Biochemist: A tyrosine on a helix rich in acidic residues marks this site on a Knr4/Smi1-like domain-containing protein from Ruminococcus.

The target sequence: MYNMKERIEHIKAVQDNWMQSEFASPATDSQIEAFEKTANVIIPESYKVFLRLSNGAELFGGDCKLYSADMNVKFRINYDFSNGSVPDELLILGFYNSQHICFDKRYDSFIFYEYEDYDDISEECLMFSDFYEVLDYITDIATT

The starting nanobody, numbered sequentially rather than by an antibody scheme: EVQLVESGGGLVQAGGSLRLSCVASGINVKFDNLAWYRQPPGNERDWVATILWRDTKYADSVKGRFTVSRDNAKNTLYLQMNSLEPEDTATYYCWDRQSKIWGQGTLVTVSS

Folding the sequences together gives this model.
Amino acid sequence: MYNMKERIEHIKAVQDNWMQSEFASPATDSQIEAFEKTANVIIPESYKVFLRLSNGAELFGGDCKLYSADMNVKFRINYDFSNGSVPDELLILGFYNSQHICFDKRYDSFIFYEYEDYDDISEECLMFSDFYEVLDYITDIATT
Amino acid sequence: EVQLVESGGGLVQAGGSLRLSCVASGINVKFDNLAWYRQPPGNERDWVATILWRDTKYADSVKGRFTVSRDNAKNTLYLQMNSLEPEDTATYYCWDRQSKIWGQGTLVTVSS
């Protein structure tokens, strides 16, 4: 079982000239708490573990963007590039291509969401249990 | 263009087994969120099983009897159905969540 730091180091190790990843400075616990209060959100702990190592990231040549706990940037947690089409139950953490990377508060789980997927979200769906799995999934796609 | 083609349906006696196949093109079965659904005659479509990356999930009615799997080299999704009951009679569909494409279905008839 790899920790979050080891996952980040693996992503750095597999990149090449046209599939580069960029990581940001770590967020402090105070910055994360201030963001949660200002944005009125609760960030899942496995994503906070990531934020404490990198306050956002751009992965695999820009195919993936992971949002930061920073109200002063465009790509902050809960930014909705689809003009408000994502339901309030979903906390938006980033994108992968055209899909939102979300945390579904109802199921305590992570999903990839596109416009018009809302009616298909149910207990019958498979979701990722933590952000470690989300990163591993994206990395497997990018290196295959 | 995404296409899903089911096969392997047929007539089987209760207690028997069948394996359904869903050959995919335009997607990668290793990574897509894929499911089996079934529609009994004259009834609504029911969820059967889902596979996503390394995880699987089953409806309570089929747990322990059905197994979803895939062959990544053949880009094919499978449903192994054991201990079949007359209540399993339905048209079985594969479905890809990312593309929202359904297969055309394959009929399974379980005789008593």
């Amino acid at each position: 079982m790899y920790n979050m730091k080891e996952r980040i180091e693996h992503i750095k190790a597999v990149q090449d000239n046209w599939m580069q990843s960029e990581f940001a400075s770590p967020a402090t616990d105070s910055q994360i708490e201030a963001f949660e209060k200002t944005a009125n959100v609760i960030i899942p702990e496995s994503y906070k573990v990531f934020l404490r190592l990198s306050n956002g990231a751009e992965l695999f040549g820009g195919d993936c963007k992971l949002y930061s706990a920073d109200m002063n940037v465009k790509f902050r947690i809960n930014y909705d590039f689809s003009n408000g089409s994502v339901p309030d139950e979903l906390l938006i953490l980033g994108f992968y291509n055209s899909q939102h990377i979300c945390f579904d508060k109802r199921y305590d789980s992570f999903i990839f969401y596109e416009y018009e997927d809302y009616d298909d979200i149910s207990e019958e769906c498979l979701m990722f249990s933590d952000f470690y799995e989300v990163l591993d999934y994206i990395t497997d796609i990018a290196t295959t | 263009e995404v296409q899903l083609v089911e096969s392997g349906g047929g007539l089987v006696q209760a207690g028997g087994s069948l394996r359904l196949s869903c050959v995919a093109s335009g997607i990668n079965v290793k990574f897509d969120n894929l499911a089996w659904y079934r529609q009994p005659p004259g009834n609504e479509r029911d969820w059967v099983a889902t596979i996503l990356w390394r995880d699987t999930k089953y409806a309570d009615s089929v747990k322990g009897r059905f197994t979803v799997s895939r062959d990544n080299a053949k880009n094919t999704l499978y449903l192994q159905m054991n201990s079949l009951e007359p209540e399993d009679t339905a048209t079985y569909y594969c479905w890809d969540r990312q593309s929202k494409i359904w297969g055309q279905g394959t009929l399974v008839t379980v005789s008593s």

Structural biologist: That tyrosine is the target's Y137. Every structure and outcome here is computed, and none comes from an assay.

Biochemist: The nanobody's T56, in CDR2, grazes target L126. Would T56→A be a step backward?

Structural biologist: Yes, predicted binding worsens sharply, and no reliable pose emerges. So slight a contact hardly explains that; perhaps threonine supports the loop's shape.

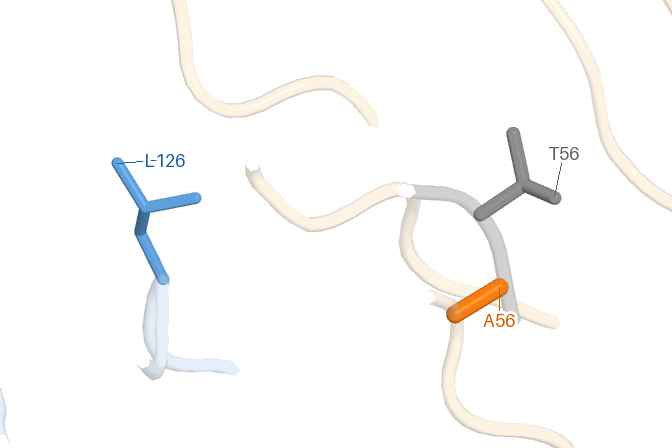
T56→A laid onto the baseline pose near target L126, with the old side chain gray, the new one orange and target residues blue. Each close-up shows one of several predicted models, with close polar atoms joined by dashes; the text follows the consensus of the predictions, so the two can differ.

Biochemist: In CDR1, K30 pairs with target D140, while F31 lies against Y137, D140, I141 and T144. In CDR2, D55 touches target L126, close to E133. Is the K30→R, F31→W, D55→N design going to bind worse?

Structural biologist: No, it is predicted to bind better and becomes the baseline. R30 only brushes target T144, W31 keeps a backbone hydrogen bond to Y137, and N55 bonds to M127's backbone. CDR2 packing shifts from L126 to M127. Removing a negative charge beside E133 may help, but no change is tested alone.

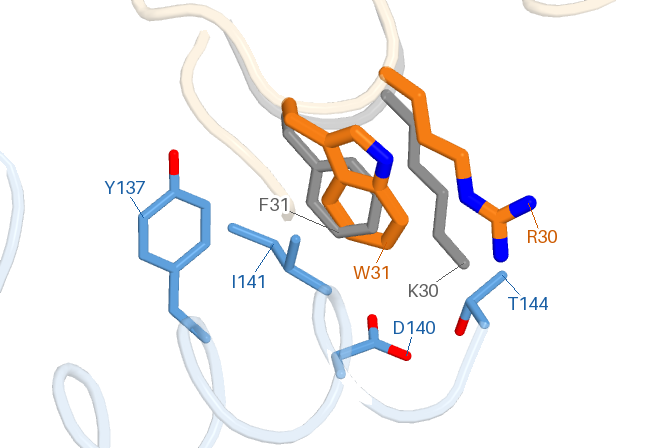
F31→W and K30→R with target Y137, D140, I141 and T144.

Biochemist: Besides R30's light contact, CDR2's L52 rests on target M127, F128 and Y137, and K57 bonds to E123's backbone. Is R30→P, L52→S, K57→E stronger or weaker than the baseline?

Structural biologist: Much weaker in the prediction, with no dependable pose. Lost hydrophobic bulk, added negative charge or proline's rigidity could each contribute.

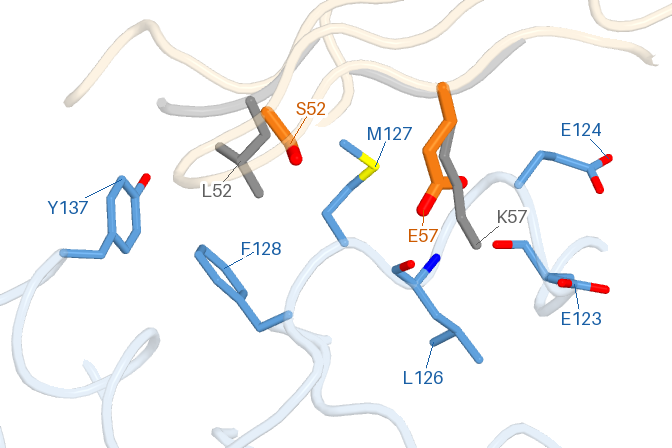
L52→S and K57→E laid onto the baseline pose near target E123, M127, F128 and Y137.

Biochemist: W31 covers target D140, I141 and T144, L52 holds its hydrophobic patch, and CDR3's W95 skims D120. Does W31→L, L52→F, W95→H tend to improve or spoil binding?

Structural biologist: It tends to spoil predicted binding. F52 keeps the same partners, but L31 packs against I141 alone and H95 makes no lasting contact. Reduced coverage may outweigh new polar contacts from R30 and K100.

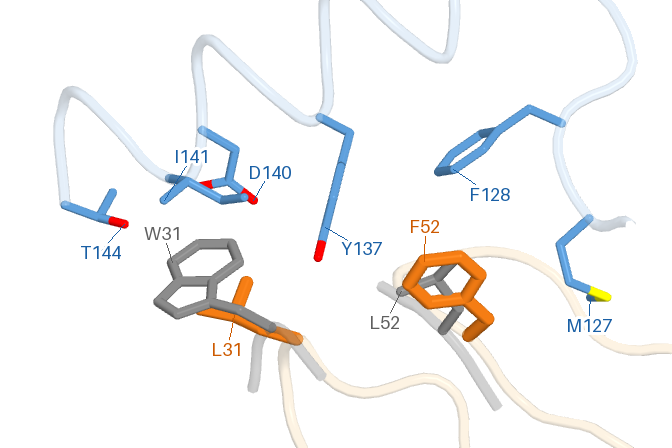
W31→L and L52→F with target M127, F128, Y137, D140, I141 and T144.

Biochemist: K100 in CDR3 lies against target E116 and forms a salt bridge with D117. Would K100→R make the binder better?

Structural biologist: Probably, yes, by the prediction, and it is carried forward. R100 only grazes target E116, D117 and D120, so the contacts don't explain the gain, though arginine's broad positive group may suit this acidic loop.

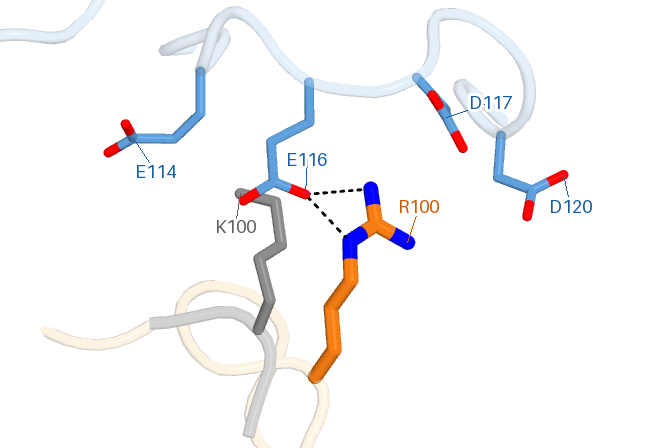
K100→R with target E114, E116, D117 and D120.

Biochemist: CDR2's T50 hydrogen-bonds to the backbone of target E124 and touches M127. Is T50→I predicted to be the better binder?

Structural biologist: No, predicted far worse, without a trustworthy pose. Isoleucine is larger and lacks the hydroxyl, so crowding or the missing bond could be responsible.

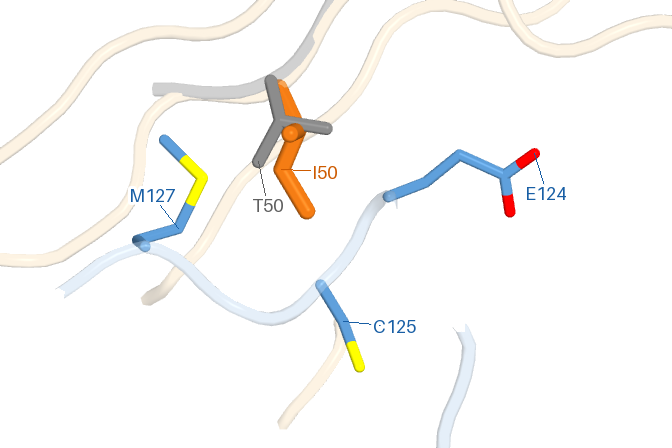
T50→I laid onto the baseline pose near target E124, C125 and M127.

Biochemist: W31 lies on the target's Y137 helix, while T50 and L52 share M127. Would W31→K, T50→W, L52→F together set the binder back?

Structural biologist: Yes, predicted binding falls steeply and the pose is unresolved. Two larger side chains may crowd M127, while lysine gives up tryptophan's flat packing surface.

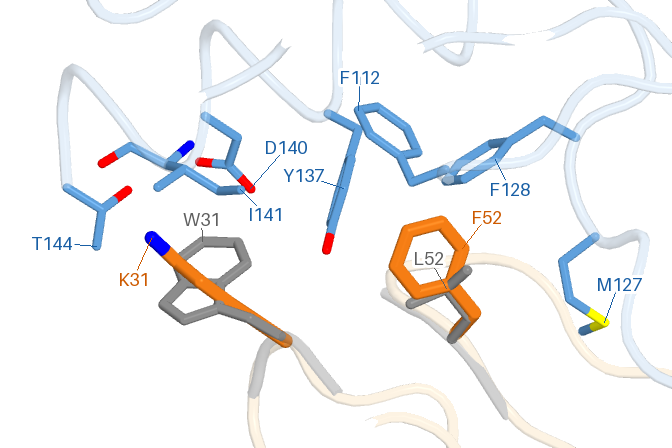
W31→K and L52→F laid onto the baseline pose near target M127, F128, Y137 and I141.

Biochemist: T50 bonds to target E124's backbone, and N55 to both M127's backbone and E133. Is the T50→E, N55→Y design expected to bind worse?

Structural biologist: Yes, far worse. E50 bonds to target L126's backbone, and Y55 keeps the E133 bond while touching L126 and F128. However, L52 and K57 slip from M127 to L126, suggesting that the bulkier pair displaces CDR2.

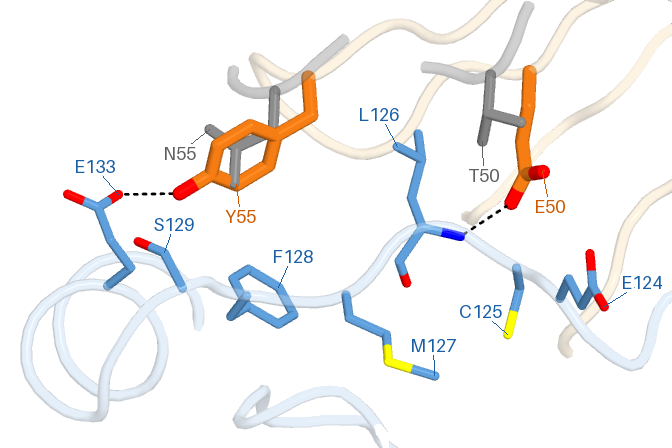
N55→Y and T50→E with target E124, L126, M127, F128 and E133.

Biochemist: What about L52→E with N55→L, replacing the leucine on target M127, F128 and Y137 and the doubly bonded asparagine? Stronger or weaker?

Structural biologist: Much weaker, as modelled. E52 hydrogen-bonds to Y137 but loses the packing, while L55 meets M127 and F128 without either hydrogen bond. Each position probably receives the chemistry the other needs.

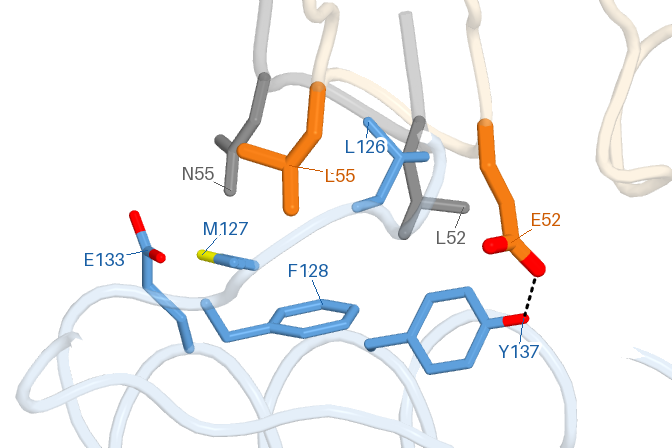
L52→E and N55→L with target M127, F128, E133 and Y137.

Biochemist: CDR2's R54 forms a salt bridge with target D140. Does R54→L improve or spoil binding?

Structural biologist: It spoils predicted binding badly, leaving no convincing pose. Leucine cannot offset the helix's negative charge, which is the likely cost.

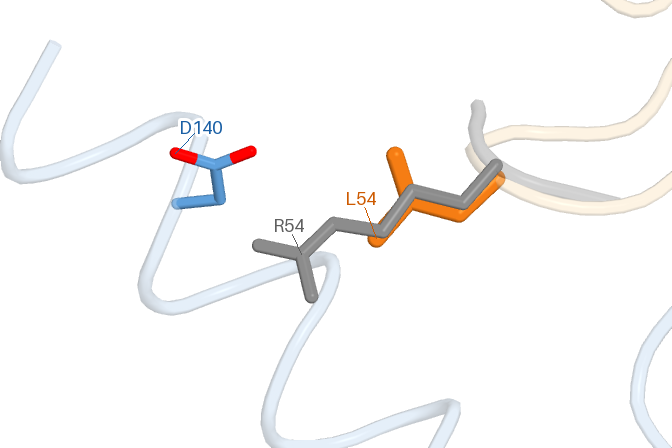
R54→L laid onto the baseline pose near target D140.

Biochemist: R30 touches target T144, W31 spans Y137 to T144, and CDR3's R97 rests on I111. Would R30→L, W31→Y, R97→E make a better binder?

Structural biologist: Probably not; the prediction looks far worse. Y31 hydrogen-bonds to target D140 and T144, and E97's backbone to Y115, but L30 loses contact and N55 releases E133. Giving up two positive charges and adding a negative one probably suits this acidic surface poorly.

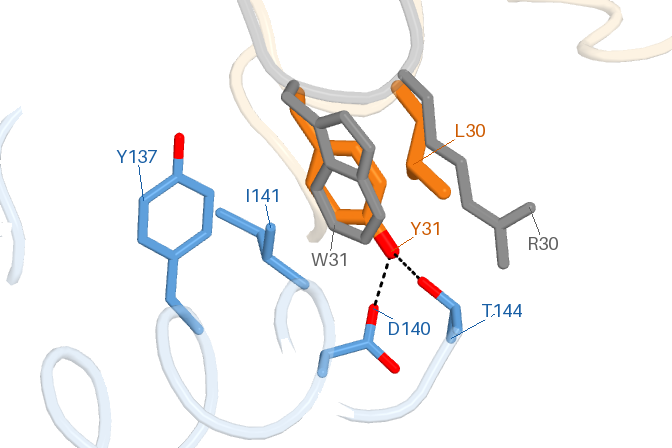
W31→Y and R30→L with target Y137, D140, I141 and T144.

Biochemist: Take L52→S alone, at the contact with target M127, F128 and Y137. Is that predicted to be better?

Structural biologist: No, predicted much worse. S52 reaches only M127, and neighbouring W53 leaves F128 and E133. New bonds from R30 and W31 to target D140 don't compensate, which suggests this spot needs hydrophobic bulk.

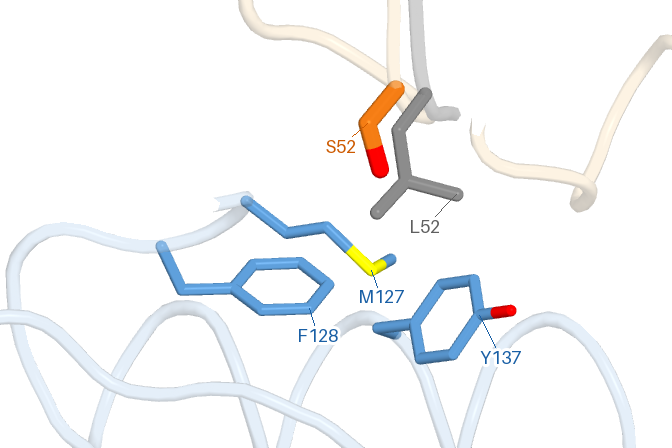
L52→S with target M127, F128 and Y137.

Biochemist: Back to R54 and its salt bridge with target D140. Would R54→P be a step backward?

Structural biologist: Yes, a large one in the prediction, with no settled pose. Proline may distort the loop, but leucine fares poorly too, so losing arginine is the simpler explanation.

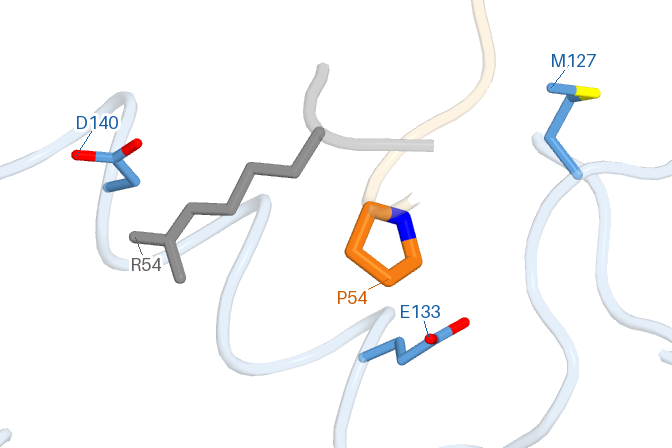
R54→P laid onto the baseline pose near target M127, E133 and D140.

Biochemist: In CDR1, N28 has no stable target contact, and N33 bonds to the backbone of target C125. Is N28→P, N33→Q going to bind worse?

Structural biologist: No, it is predicted to bind better and becomes the baseline. P28 stays clear of the target, and Q33 keeps the C125 bond. R30 now forms a salt bridge with D140 and W31 hydrogen-bonds to it, while W53 moves onto it from F128 and E133. Similar shifts accompany L52→S, so they cannot explain the gain alone. Proline might stiffen CDR1, or glutamine's reach might fit better.

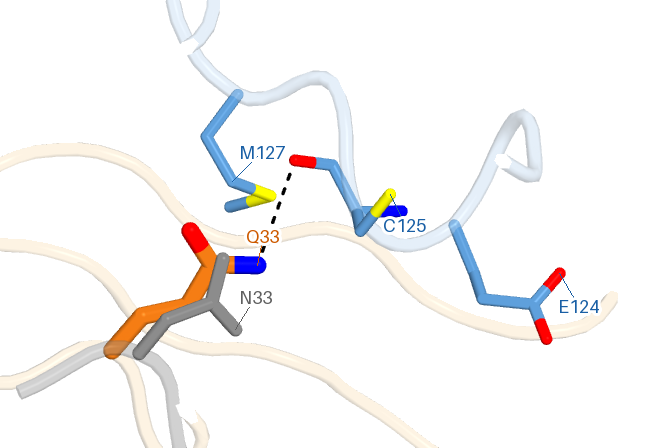
N33→Q with target E124, C125 and M127.

Biochemist: CDR2's W53 lies across target D136, Y137 and D140, hydrogen-bonding to D140. Is W53→L stronger or weaker?

Structural biologist: Far weaker by prediction, and no credible pose remains. Leucine offers neither the broad ring nor its hydrogen bond donor, and both probably matter.

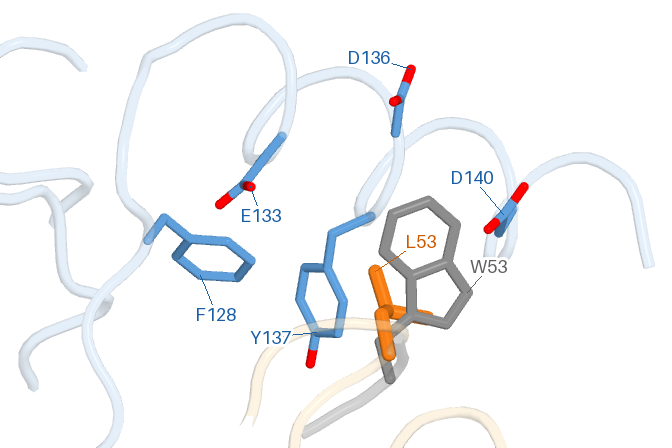
W53→L laid onto the baseline pose near target D136, Y137 and D140.

Biochemist: Which design comes out best overall?

Structural biologist: The one carrying N28→P, K30→R, F31→W, N33→Q, D55→N and K100→R. It is predicted to bind far better than the start, with a confidently modelled interface.

Its sequence: EVQLVESGGGLVQAGGSLRLSCVASGIPVRWDQLAWYRQPPGNERDWVATILWRNTKYADSVKGRFTVSRDNAKNTLYLQMNSLEPEDTATYYCWDRQSRIWGQGTLVTVSS

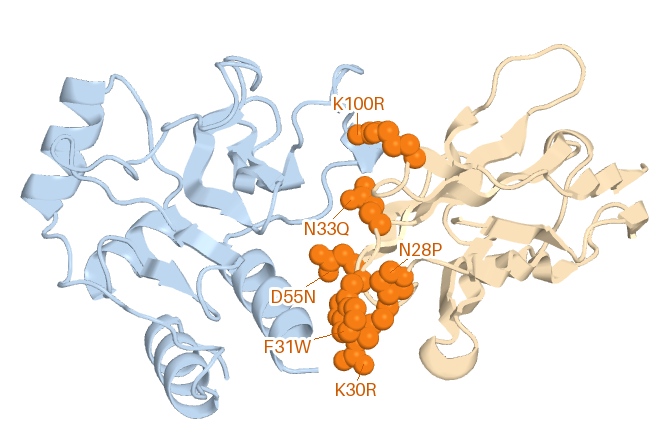
The whole final complex, with the target pale blue, the binder pale orange and side chains that differ from the start as orange spheres.

Biochemist: So what does this target want from a binder?

Structural biologist: The predictions favor broad aromatics, W31 and W53, on the target's Y137 helix, and hydrophobic L52 against M127, F128 and Y137. They favor polar side chains, Q33, T50, N55 and K57, bonding to the target backbone from E123 to M127. Positive charge suits the acidic surroundings: R30 pairs with target D140, and R97 and R100 with D117. R54 and T56 are worth keeping, although neither shows a steady contact in the final model.

The predictions disfavor shrinking 52 or 53 and enlarging 50. Adding acidic residues to the binder also looks unfavorable, though that evidence comes only from combined changes.